Researcher: The target is a bacterial PatA-like N-terminal domain-containing protein, possibly just one domain of it: MGGVKGRLKDMSLVDIIQIFNAERKTAAIHLGSEMGYGRIYMKNGSVVHAVYREFAGVEAFYQLLAWKDGEFEVEPDAASPDKTITGSPEGLILEGLRRLDESRGKEEQGGHVGDMESIRLINRLLELGILEKV

The starting binder is an antibody Fv: VH: EVQLQQSGTVLARPGASVKMSCEASGYTFTRGAMHWLKKRPGQGLEWIGTIYDNGILISYNQRFKGKAKLTAVTSTSTAYMELSSLTNEDSAVYYCTRTDEGDRGNELLSYWGQGTTLTVSS VL: DIQMTQTTSSLSASLGDRVTISCRASQDIGKYLTWYQQKPDGTVKLLIYYASNLQSGVPSRFSGSGSGTDYSLTISNLEQEDVANYFCQQDLRFPLTFGGGTKLEIK

Where do they meet?

Modeller: On a set of target strands and their adjoining loops. All structures and outcomes here are computed, with no experimental confirmation. H: and L: mark the heavy and light chains, each numbered sequentially; unprefixed residues belong to the target.

On the strands, H:Y52, H:I56 and H:L57 cover a patch formed by H30, L31, Y37 and E73. H:D53 and H:D103 form salt bridges with R39, and H:R31 with E75. In the loops, H:G105 and L:F94 make backbone hydrogen bonds with R53 and E34, respectively.

Researcher: What does H:R104T/L:L92Q do?

Modeller: It is a predicted gain and becomes the best design so far. In CDR-H3, the arginine lies against V51, E54 and F55, whereas threonine only grazes R39 and V51. In CDR-L3, glutamine keeps the backbone hydrogen bond to R53. Elsewhere, L:Y32 gains packing against E54. Removing a long cation near R53 may help, though neither mutation is tested alone.

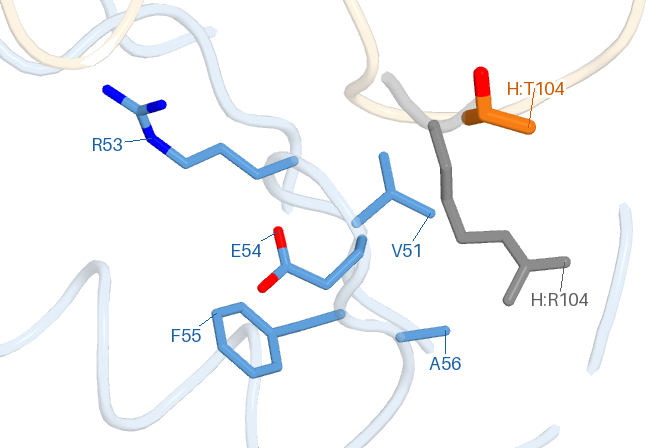
H:R104T beside V51 and R53 to A56, with the old side chain gray, the new one orange and target residues blue. These views use one predicted model apiece and draw its polar contacts as dashes; the text follows the consensus of the predictions, so the two can differ.

Researcher: With both carried forward, what about H:R31E/L:F94L?

Modeller: That variant is far inferior by the score. Reversing the charge in CDR-H1 removes the E75 salt bridge, and the glutamate scarcely reaches R39. Leucine in CDR-L3 holds on to E34 but gives up G36. H:D103 also loses its bridge to R39, so lost charge pairing is a plausible cause.

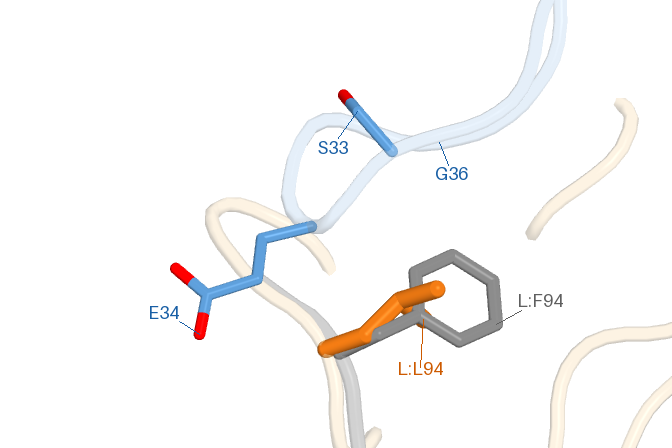
L:F94L beside S33, E34 and G36.

Researcher: And H:I56S/L:F94N?

Modeller: A large predicted loss. In CDR-H2, the short serine still touches H30 but no longer E73, and H:D53 loses its hydrogen bond to H30. Asparagine retains the E34 contacts without covering G36. Thinner packing over the strands may be responsible, but the two effects cannot be separated.

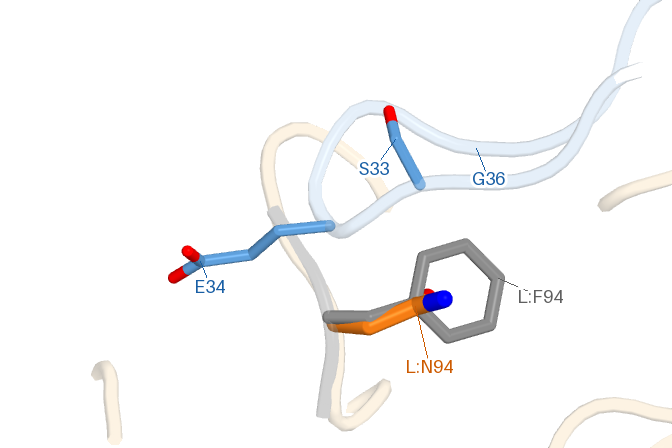
L:F94N with S33, E34 and G36.

Researcher: How does H:G105W/L:Y32W fare?

Modeller: It is expected to reduce affinity sharply. H:W105 keeps the glycine's backbone bond and adds packing on R53 and E54. In CDR-L1, however, L:W32 loses the tyrosine's packing and hydrogen bond with E54. The links from L:Q92 to R53, H:E107 to Y37 and H:D103 to R39 also go. Two bulky rings may crowd this loop.

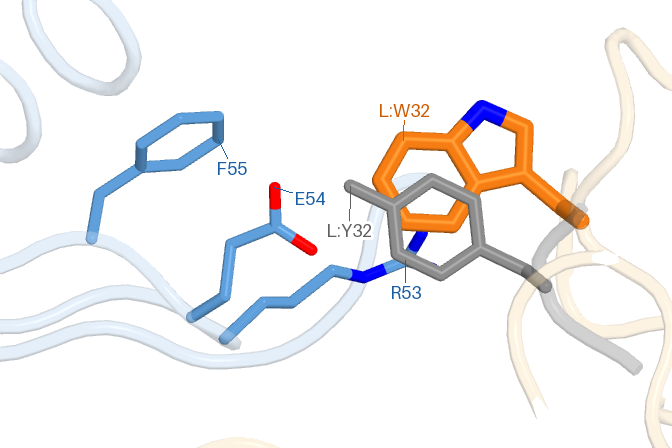
L:Y32W beside R53, E54 and F55.

Researcher: What happens with H:L57E/H:N106R?

Modeller: It is computed to be strongly unfavorable, and the antibody docks differently. Leucine in CDR-H2 covers H30, L31, G32 and Y37; glutamate instead meets M35 and pairs with R53. Position H:106 makes only glancing contact, with R53 before and Y37 after. A carboxylate probably suits the leucine's patch poorly, because burying a charge is costly.

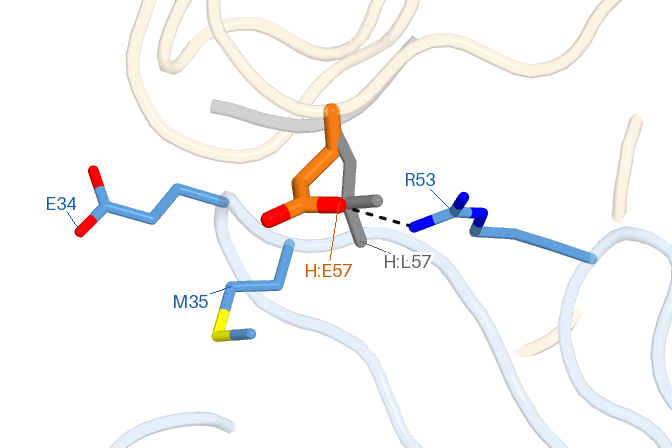
H:L57E near E34, M35 and R53, with the old binder superimposed on the new pose.

Researcher: And H:L57W/H:D103Y?

Modeller: That is inferior by the score. Tryptophan keeps the leucine's contacts and extends to E71, F72 and E73. But H:Y103 finds no stable partner, whereas the aspartate pairs with R39 and contacts Y41 and P81. Hydrogen bonds from H:D53 to H30 and H:E107 to Y37 vanish too. These polar losses may outweigh the wider packing.

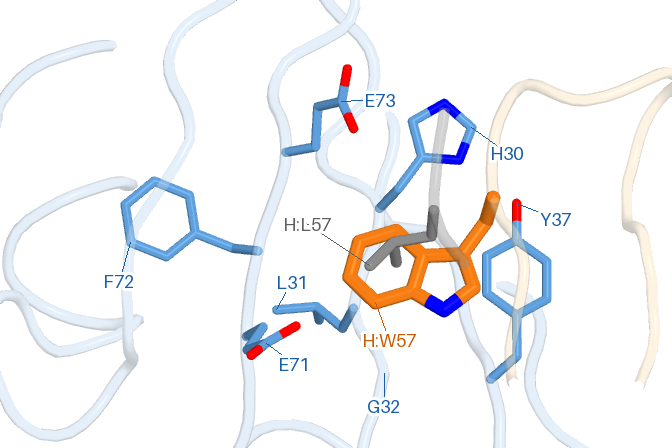
H:L57W among H30 to G32, Y37 and E71 to E73.

Researcher: What about H:R31K/H:D53S?

Modeller: The predicted loss is large. Lysine keeps the positive charge but not the E75 salt bridge, perhaps because it lacks arginine's reach and broad hydrogen-bonding group. Serine merely brushes H30, giving up the aspartate's bridge to R39 and hydrogen bonds to H30 and Y37.

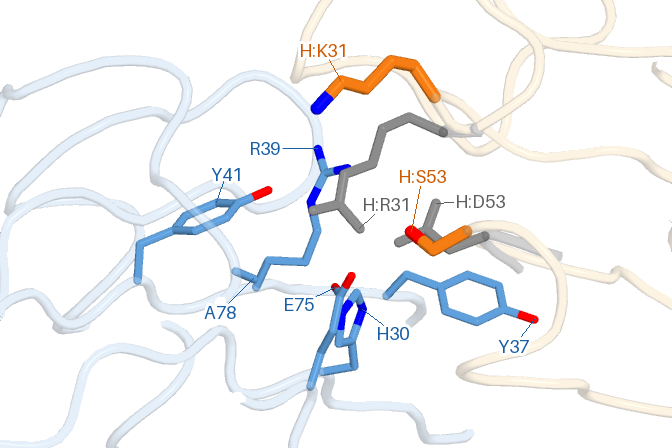
H:R31K/H:D53S near H30, Y37, R39 and E75.

Researcher: How does H:R31H/H:D103N/H:N106D/L:Y32V compare?

Modeller: It is far inferior by the score. The antibody cannot be placed reliably, so there are no new contacts to interpret. The mutations replace partners of E75, R39 and E54 at once, which may leave too little to anchor it.

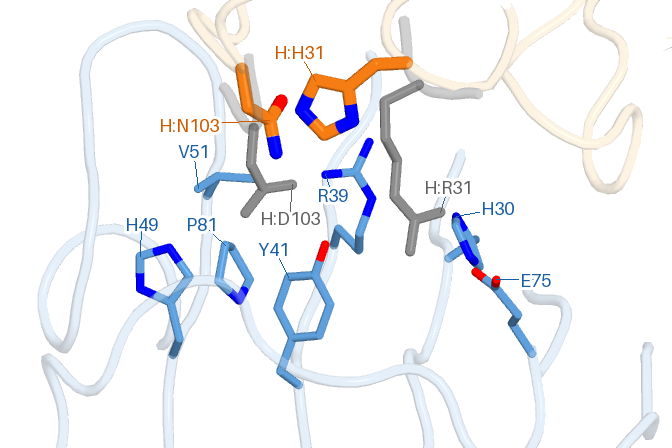
H:R31H/H:D103N near R39, Y41, E75 and P81, with the variant superimposed on the earlier pose.

Researcher: And H:I56L/L:Y32W?

Modeller: This pair is computed to be highly unfavorable, again with an uncertain placement. The original residues contact H30 and E73 on the strands and R53 and E54 in the loop. Both variants containing L:Y32W fare badly, suggesting that tyrosine fits better, though neither isolates it.

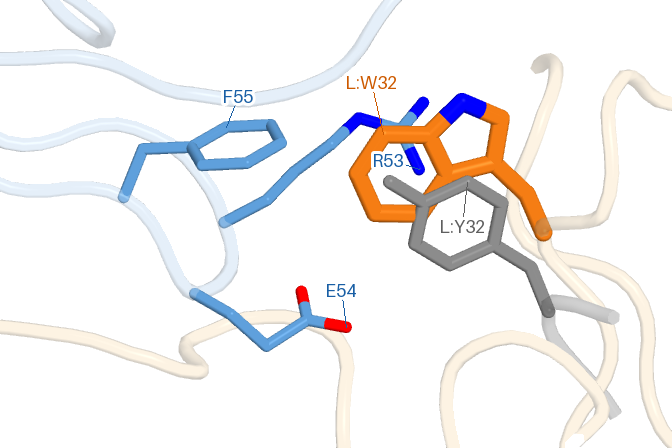
L:Y32W with R53, E54 and F55.

Researcher: What does H:I56M/L:R93I give?

Modeller: It is expected to reduce affinity greatly. Methionine keeps H30 and E73 and adds E75. Isoleucine in CDR-L3 still rests against E34 but cannot form the arginine's salt bridge. Losing that pairing may be the cost, as may trading a branched side chain for a flexible one at H:56.

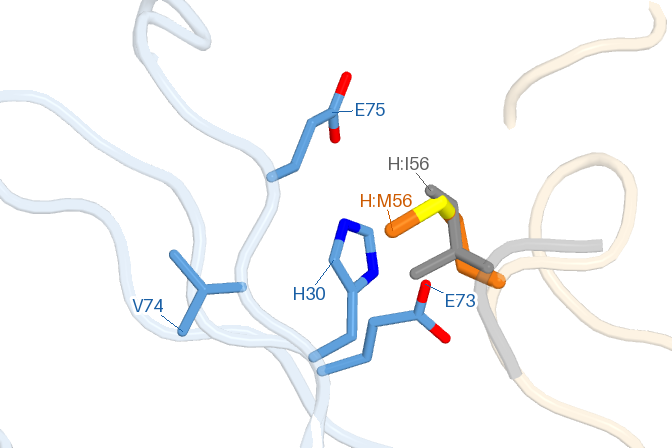
H:I56M beside H30 and E73 to E75.

Researcher: And H:E107L/L:F94I?

Modeller: A large predicted loss, with a changed binding mode. H:E107 in CDR-H3 hydrogen-bonds to the Y37 backbone, which a leucine side chain cannot do. H:L107 instead lies against E90 and G91, and L:I94 exchanges the backbone bond with E34 for one with E90. The glutamate may help set the original orientation.

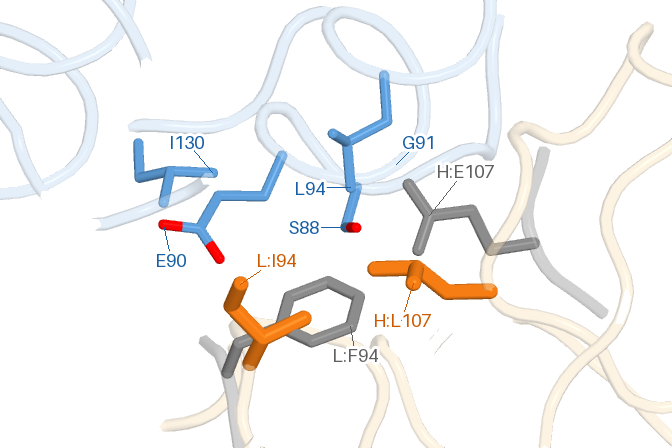
H:E107L/L:F94I near S88, E90 and G91, with the old binder superimposed on the new pose.

Researcher: What about H:Y52H/L:R93K?

Modeller: It is superior by the score and becomes the best design so far. Histidine in CDR-H2 packs against Y37 as tyrosine does, and lysine preserves the packing and salt bridge with E34. The unchanged contacts don't explain the gain. It may be indirect, since H:R31 adds a hydrogen bond to Y41 and H:I56 reaches E75.

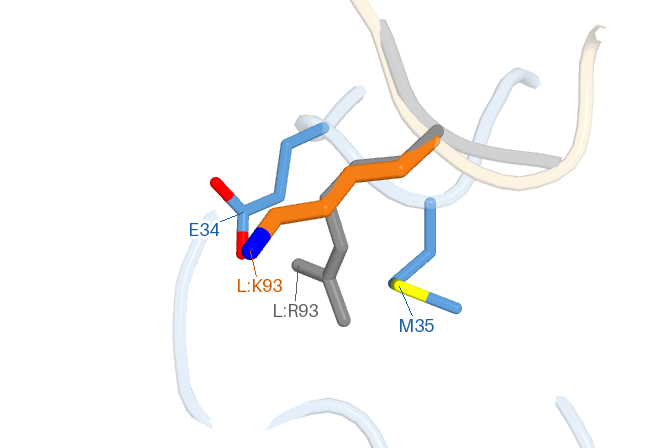
L:R93K beside E34 and M35.

Researcher: Building on that, how does H:L57M/H:E101Y/L:Y50L/L:F94N do?

Modeller: It is expected to enhance affinity, and all four mutations are carried forward. Methionine keeps H30, L31 and Y37 while adding G32 and F72. In CDR-H3, H:E101 has no stable partner, but tyrosine hydrogen-bonds to Y37 and lies against Y37 and R39. L:L50 in CDR-L2 maintains the contact with E54. L:N94 keeps E34 and trades G36 packing for a hydrogen bond to the S33 backbone.

H:R31 also loses its Y41 bond but no longer sits close to the like-charged R39. Fuller strand coverage and less repulsion could both contribute. L:F94N also appears in a large predicted loss alongside H:I56S, so a combined result is no verdict on each mutation.

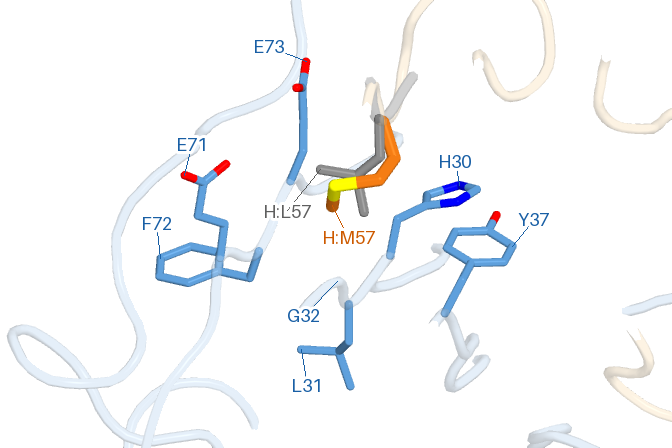
H:L57M among H30 to G32, Y37 and E71 to E73.

Researcher: What about H:T104L/L:N94F?

Modeller: It is computed to be unfavorable. Leucine touches V51 and A56, giving up the threonine's packing on E54 and F55 and its hydrogen bond to the R53 backbone. Phenylalanine regains G36 but loses the S33 bond. H:Y101 loses its packing, and H:N106 its backbone bond with R53. Salt bridges from H:D53 and H:D103 to R39 return, apparently without compensating.

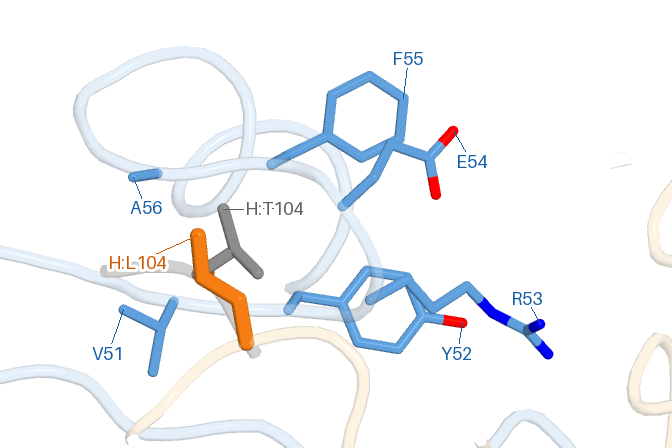
H:T104L beside V51 to A56.

Researcher: Which design is best overall?

Modeller: The one carrying H:Y52H/H:L57M/H:E101Y/H:R104T and L:Y50L/L:L92Q/L:R93K/L:F94N. It is far superior to the start by the score, and its interface is predicted with confidence: VH: EVQLQQSGTVLARPGASVKMSCEASGYTFTRGAMHWLKKRPGQGLEWIGTIHDNGIMISYNQRFKGKAKLTAVTSTSTAYMELSSLTNEDSAVYYCTRTDYGDTGNELLSYWGQGTTLTVSS VL: DIQMTQTTSSLSASLGDRVTISCRASQDIGKYLTWYQQKPDGTVKLLIYLASNLQSGVPSRFSGSGSGTDYSLTISNLEQEDVANYFCQQDQKNPLTFGGGTKLEIK

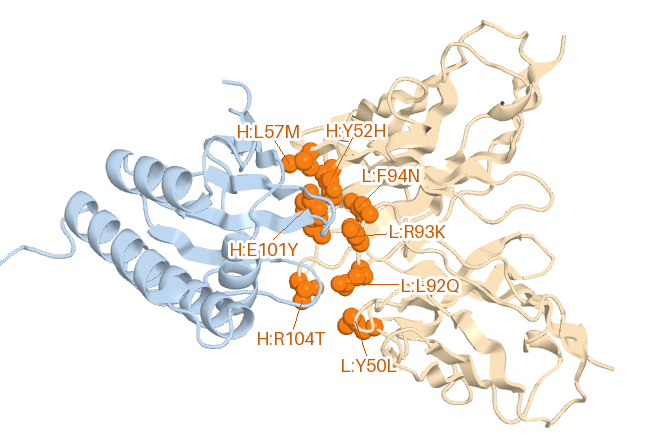
The final complex, with the target pale blue, the binder pale orange and side chains that differ from the start as orange spheres.

Researcher: What does this target want from a binder?

Modeller: Since no mutation is tested alone, these preferences are inferences. On the strands, the predictions favor nonpolar packing from H:I56 and H:M57 around H30, with rings at H:52 and H:101 against Y37. They favor positive partners for the target's glutamates: arginine at H:31 for E75, and lysine or arginine at L:93 for E34. Salt bridges to R39 appear dispensable with H:Y101 lying against it.

In the loops, they favor compact polar residues that bond to the target backbone, H:T104 with R53 and L:N94 with S33, supported by H:G105 and L:Q92 at R53 and L:Y32 at E54. They disfavor variants that put a negative charge at H:57, place tryptophans against R53 and E54, make H:107 nonpolar, or remove the charged partners of E34 and E75.